User: Which surface of the target does this binder cover? The target is a YCII-related domain-containing protein from Planococcaceae, and the design is a 68-residue minibinder.

Target sequence: MIFVCMGYFDKDKMHQLPSEEFETLMAACQPHMEALKMTGNVLVDAGLDSEVTSLKRREGKVYVTDGLEAASSELIGSVFLIEADTLQQAIELAALHPTTQLDEAEKFGWRTEIRPVHTFTSSL

Starting binder: SMTTAQKIERLEEIILSTEENIRVSQARIAESGGKNELAISVLAESRESLARAIAALEEAVAQYEREQ

The predicted pose of the binder on its target:
């Protein structure tokens, strides 16, 4: 089975960090990312920039706007796909991710959502 | 999937980068006169990550030797 894992953060709390402290925090994530990858279960790993562009169809036309469509204090910062036999195994694997490993995660509202993948197709 | 030799190389890279993170965090703590709470917390986290990476490397080397 394939599961999509989405890591969220509180943008207001994270955007207050000076760039040097942000870089230190991101560097502390790296060992946890590598431990997760070394399990051999990660199919895709993507770290996201904070810029958001929203597209919506309305009255037969596609409209493009900057930012989130709905107001939210949260942004998605990471997406990873894992192969696991059960949801329970998916939880154990996803828990290895920095989002849920660092003590600092609580300060910045880091959290993970896990959803089973219904359809998976890759051109990569 | 990674071979044991590839895991060893990756763990060595992690160890080197984690040691650099420790040095950077120590410098930031010193610059603040011991008051940079985020850098203190990250230093503690990085030391734990380093210990885990060293233990994992030792296990991977032992596994590599068994495979020979």
């Amino acid at each position: 089975m394939i599961f999509v894992c989405m890591g969220y953060f509180d943008k207001d709390k994270m955007h207050q960090l000076p760039s040097e402290e942000f870089e230190t925090l991101m560097a502390a994530c790296q060992p946890h990312m590598e431990a997760l990858k070394m399990t051999g279960n990660v199919l895709v790993d993507a770290g996201l920039d904070s810029e958001v562009t929203s597209l919506k169809r309305r009255e037969g036309k596609v409209y493009v706007t900057d930012g989130l469509e709905a107001a939210s204090s949260e942004l998605i910062g990471s997406v990873f796909l894992i192969e696991a036999d059960t949801l329970q195994q998916a939880i154990e694997l996803a828990a290895l991710h920095p989002t849920t490993q660092l003590d600092e995660a609580e300060k910045f509202g880091w959290r993970t959502e896990i959803r089973p993948v219904h359809t998976f197709t890759s051109s990569l | 999937s990674m071979t044991t030799a590839q895991k060893i190389e990756r763990l060595e890279e992690i160890i080197l980068s984690t040691e650099e993170n420790i040095r950077v965090s120590q410098a930031r703590i010193a610059e603040s006169g011991g008051k940079n709470e985020l850098a203190i917390s990250v230093l503690a986290e990085s030391r734990e990550s380093l210990a885990r990476a060293i233990a994992a490397l030792e296990e991977a080397v032992a596994q590599y030797e068994r495979e020979q």

Expert: The binder's two helices cover a helical stretch of the target from E20 to M38 and a neighbouring patch around L102 and E104. All structures and outcomes here are computed by a structural model, so they are plausible but unconfirmed by measurement. Each mutant is built on and compared with the baseline, the best design so far.

User: Binder R52 only grazes target H32. How should R52Y rank against the baseline?

Expert: Below it in predicted binding. The mutant has no reliable placement on the target, and so faint an original contact does not explain the loss.

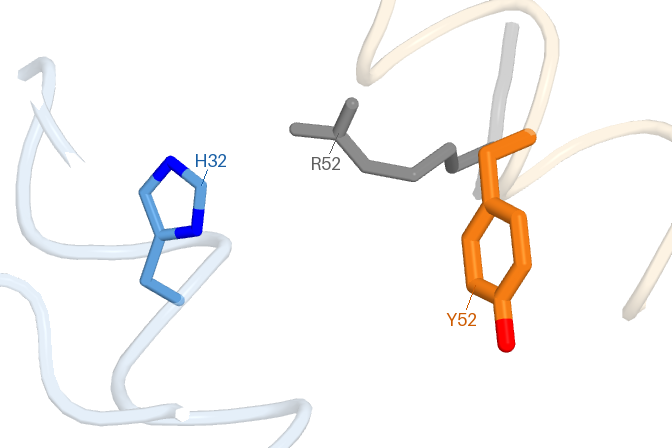
R52Y near target H32, with the old side chain gray, the new one orange and target residues blue. Dashes in these pictures mark polar contacts in a single prediction; a bond that most other predictions lack is treated as absent in the text.

User: Binder R10 forms a salt bridge with target E34. What happens to binding with R10Q?

Expert: It is predicted to go down, and the binding geometry becomes uncertain. Glutamine is neutral, so losing the charge pair may be what hurts in this design.

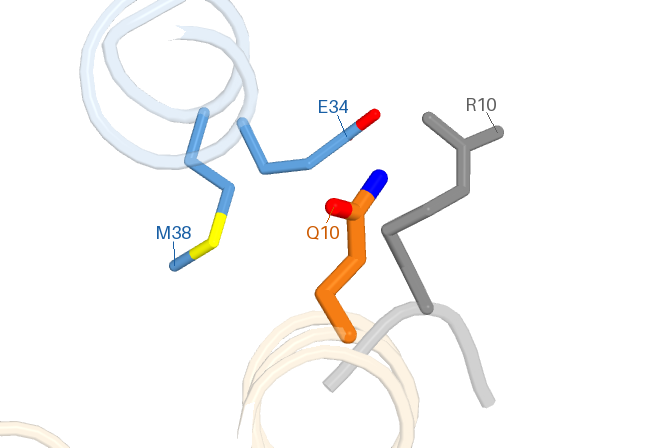
R10Q with target E34 and M38.

User: Binder S41 hydrogen-bonds to target E104. True or false: S41R is predicted to bind less well than the baseline.

Expert: True, and no dependable pose emerges. Arginine might seem a natural partner for glutamate, but it may be too long for a place where little serine already reaches the target.

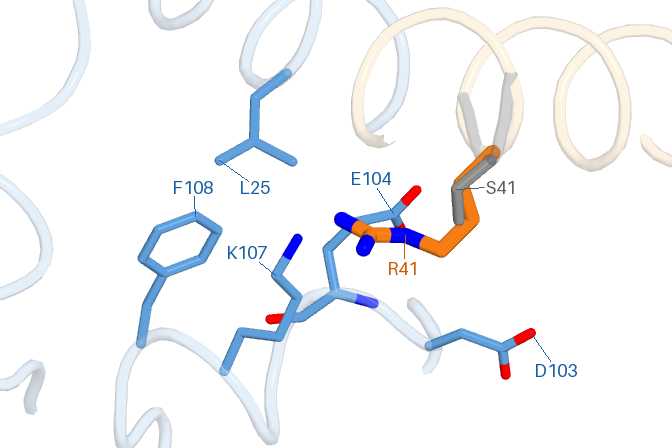
S41R laid onto the earlier design's pose, with target L25, D103, E104, K107 and F108.

User: Binder L38 rests against target E21 and E104, and binder S49 against target P31. Where does L38I+S49I rank?

Expert: About level in predicted binding, so the baseline stays. I38 lies against target L17, E21 and T24, while I49 still meets P31. Binder R10 gains contact with target K37 and M38, but binder E13 nears the like-charged target E34, and hydrogen bonds from binder R28 and N36 to the target's E20 backbone and E21 disappear. Gains and losses may cancel.

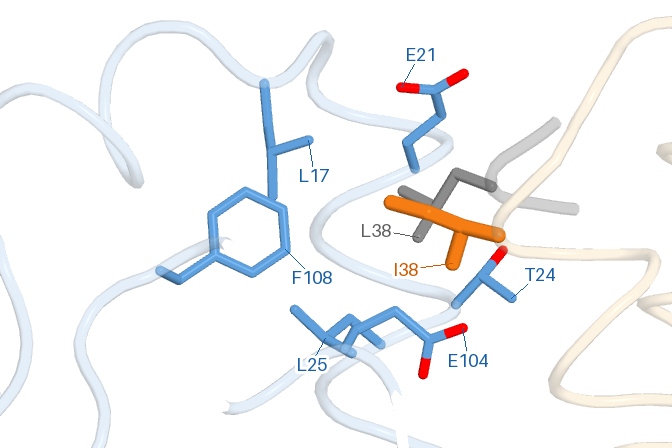
L38I with target L17, E21, T24, L25, E104 and F108.

User: Binder R10 pairs with target E34, while binder E45 hydrogen-bonds to target H32 and leans on L102. What does R10Q+E45D do to binding?

Expert: It is expected to go up, and this mutant becomes the baseline. Q10 hydrogen-bonds to target E34 and touches M38. D45 keeps both of glutamate's contacts and also nestles against target H32. Since R10Q alone fares worse, E45D probably supplies the gain: one carbon shorter, aspartate may seat the same acidic group more snugly by the histidine.

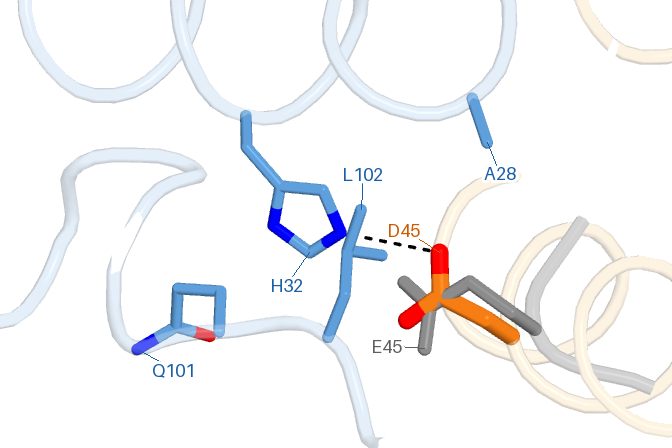
E45D with target A28, H32, Q101 and L102.

User: Binder S41 sits against target E104 and hydrogen-bonds to it, and binder R52 skims target H32. True or false: S41E+R52Q weakens predicted binding.

Expert: True, and the model cannot place the mutant with confidence. E41 may be crowded or repelled by target D103 and E104, though the effects of the two mutations cannot be separated.

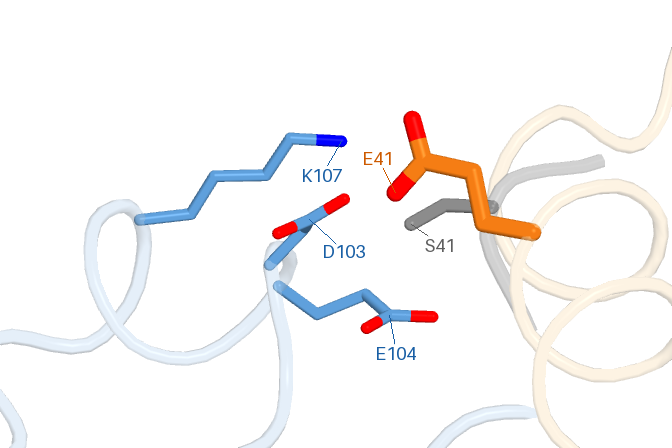
S41E with target D103, E104 and K107.

User: Binder S17 has no lasting contact with the target. How should S17Q rank?

Expert: Roughly level with the baseline in modelled binding, and it is not kept. Glutamine just brushes target Q30, apparently too lightly to matter.

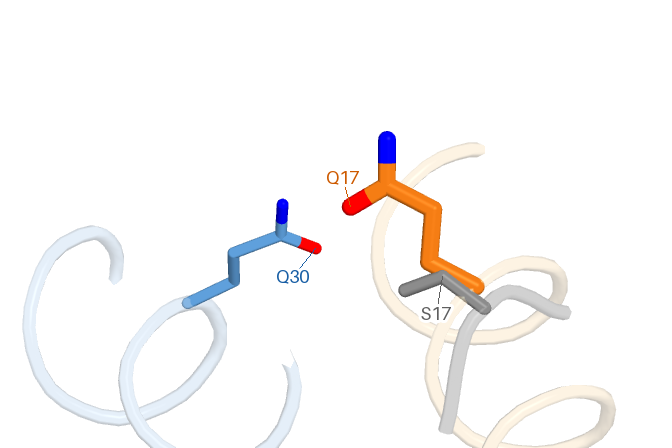
S17Q with target Q30.

User: Binder S49 lies against target P31. What happens with S49Y?

Expert: Predicted binding falls sharply, with no trustworthy pose. Isoleucine is tolerated here alongside L38I, so the position seems to accept some growth, but a tyrosine ring probably exceeds the room available.

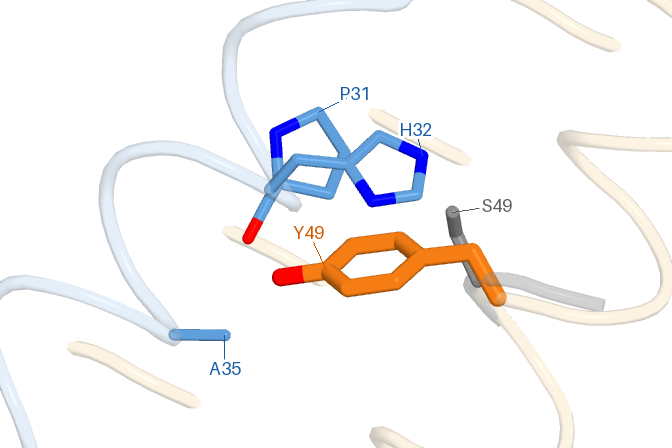
S49Y laid onto the earlier design's pose, with target P31, H32 and A35.

User: Binder Q10 hydrogen-bonds to target E34 and touches M38, while binder D45 hydrogen-bonds to target H32 and fits against it and L102. True or false: Q10K+D45M is expected to bind less well.

Expert: True, by a wide margin, and its position on the target is unresolved. Methionine cannot reproduce the acidic group's hydrogen bond to histidine, which makes D45M the likelier cause, but Q10K may contribute too.

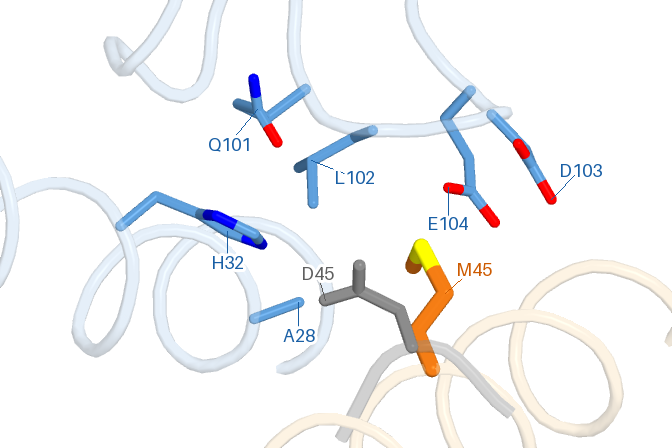
D45M with target A28, H32 and Q101 through E104.

User: Binder V42 presses against target T24. Where should V42F rank?

Expert: Far below the baseline in predicted binding, without a convincing bound arrangement. Valine is compact and faces the target helix, so a phenyl ring here probably holds the two surfaces apart.

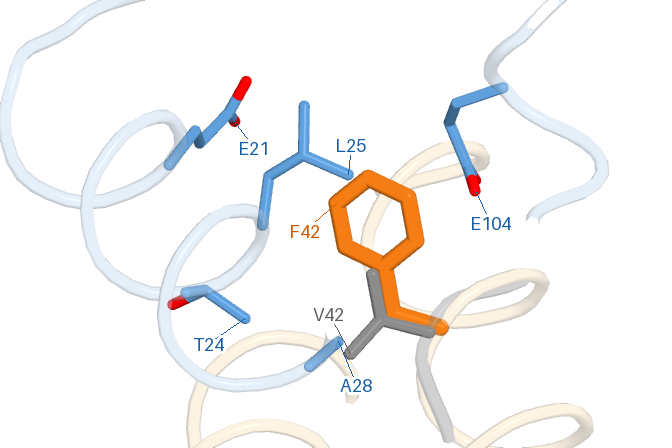
V42F laid onto the earlier design's pose, with target E21, T24, L25, A28 and E104.

User: Binder E37 has no consistent partner on the target in this baseline. What happens to binding with E37Q?

Expert: It is predicted to stay put, and the baseline keeps E37. Glutamine makes only glancing contact with target E104, and the charge at this position seems to matter little.

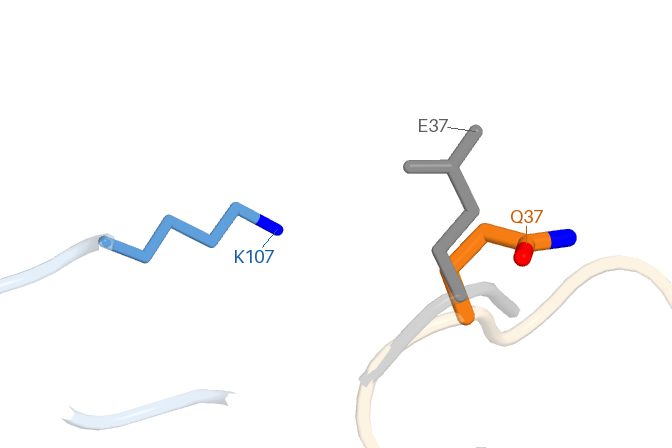
E37Q with target K107.

User: Binder S17 still makes no stable contact. True or false: S17M is predicted to bind less well than the baseline.

Expert: False; it is predicted to bind better and becomes the baseline. M17 lies along target Q30 and E34. Elsewhere, binder M2 reaches target M38, and binder S49 leaves target P31. Glutamine is similarly long yet brings no gain, so the benefit may come from methionine's nonpolar chain covering the carbon stems of those polar residues.

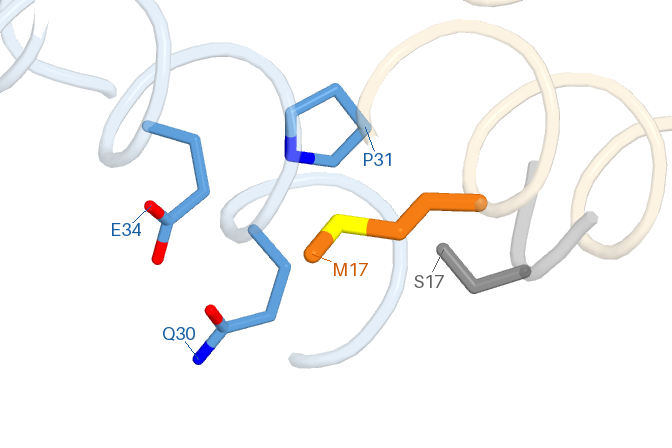
S17M with target Q30, P31 and E34.

User: Binder E58 does not engage the target. How does E58S rank?

Expert: About level in computed binding, so it is not carried forward. Serine finds no partner either, as befits a position away from the interface.

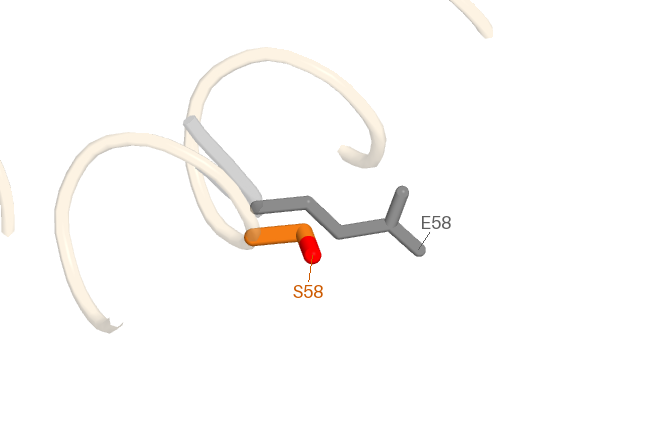
E58S, with no target residue close enough to be drawn.

User: Binder N36, in the loop between the helices, now only brushes target E21. What does N36K do to binding?

Expert: It is expected to drop steeply, and no reliable pose remains. That light contact does not explain the drop, especially as lysine could pair with glutamate. Asparagine may help shape the turn between the helices, but that is conjecture.

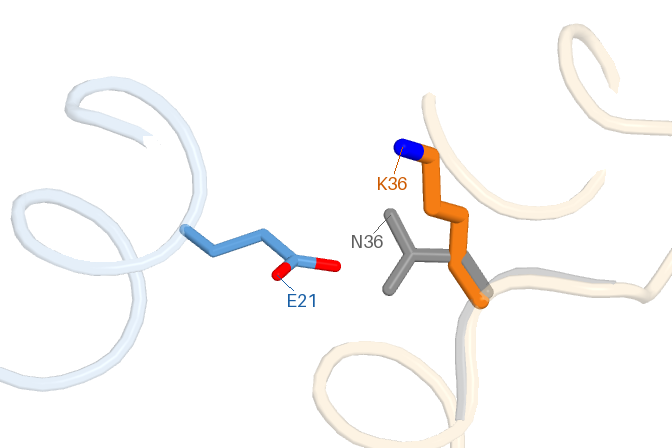
N36K with target E21.

User: Binder L11 rests on target M38. True or false: L11W lowers predicted binding.

Expert: False; predicted binding improves, and L11W joins the baseline. W11 spans target A35 and M38, and binder K7 now meets M38 too. The broad ring probably covers this nonpolar patch more fully than leucine does.

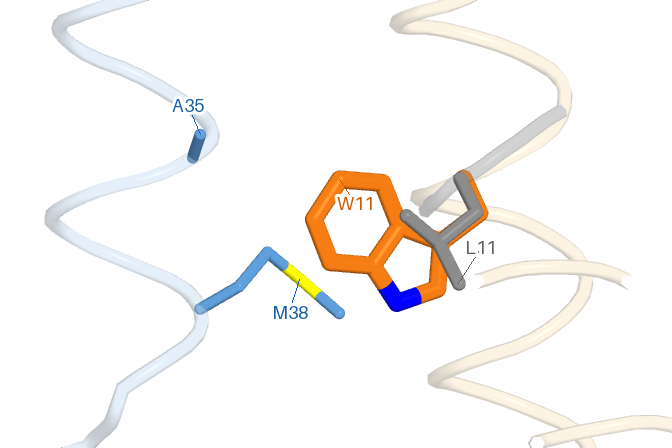
L11W with target A35 and M38.

User: Binder D45 hydrogen-bonds to target H32 and sits against it and L102. How should D45T rank?

Expert: Far below the baseline in modelled binding. Threonine loses target H32 and merely skims Q101 through E104. New contacts from binder I14 to target A35 and binder V42 to target E104 do not compensate. A short, neutral, branched side chain seems unable to replace the acidic group.

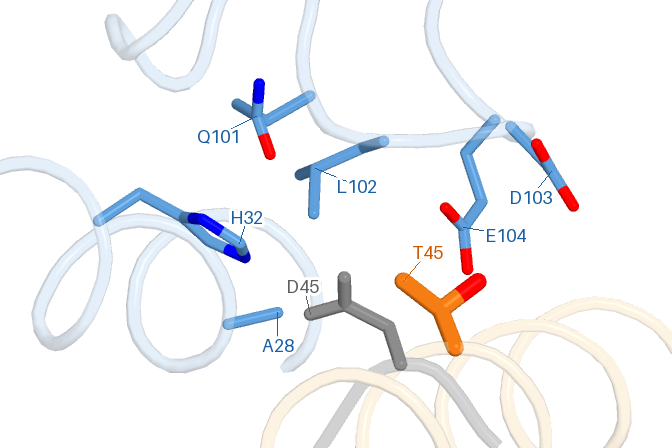
D45T with target A28, H32 and Q101 through E104.

User: Starting from those same contacts with target H32 and L102, what happens with D45E?

Expert: Predicted binding goes down a long way. Glutamate retains the hydrogen bond and the L102 contact, and binder I14 gains target A35, but the close fit against H32 is lost. With charge unchanged, side-chain length is the likely cause, which supports crediting E45D for the earlier gain.

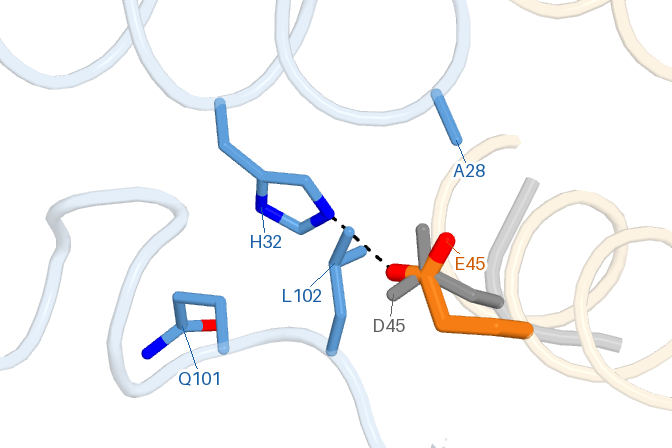
D45E with target A28, H32, Q101 and L102.

User: Which design comes out best overall?

Expert: The one carrying R10Q+L11W+S17M+E45D. It is predicted to bind far better than the start, and its interface is modelled with confidence.

Final binder: SMTTAQKIEQWEEIILMTEENIRVSQARIAESGGKNELAISVLADSRESLARAIAALEEAVAQYEREQ

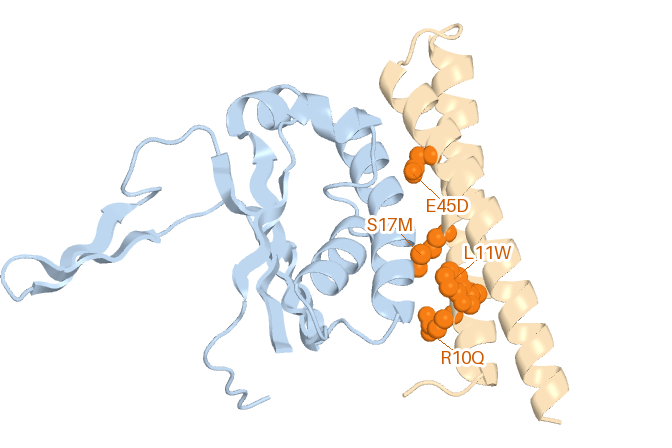
The whole final complex, with the target pale blue, the binder pale orange and side chains that differ from the start as orange spheres.

User: What does this target want from a binder?

Expert: On the binder's first helix, the predictions favor generous nonpolar coverage: tryptophan at 11 over target A35 and M38, methionine at 17 along target Q30 and E34, and I14 between them on target P31 and E34. Binder M2, K7 and Q10 also gather around target M38, though Q10 shows no benefit of its own. Binder N21 hydrogen-bonds to the target's A27 backbone and binder R28 forms a salt bridge with target E20, but like I14, neither is tested by mutation.

On the second helix, they favor compact side chains. The clearest preference is aspartate at 45, against target H32 and L102, where both threonine and glutamate fare far worse. Binder V42 fits against target T24 and A28, binder S41 against target E104, and binder L38 against target E21 and E104. Binder E37 pairs with target K107 in the final model, although neutralizing it in an earlier baseline changes little.

The predictions argue against aromatic rings at binder positions 42, 49 and 52, long charged residues at 41, and lysine at 36. They favor adding bulk at 11 and 17 while keeping a close fit along the second helix, with a short acid beside the target's histidine.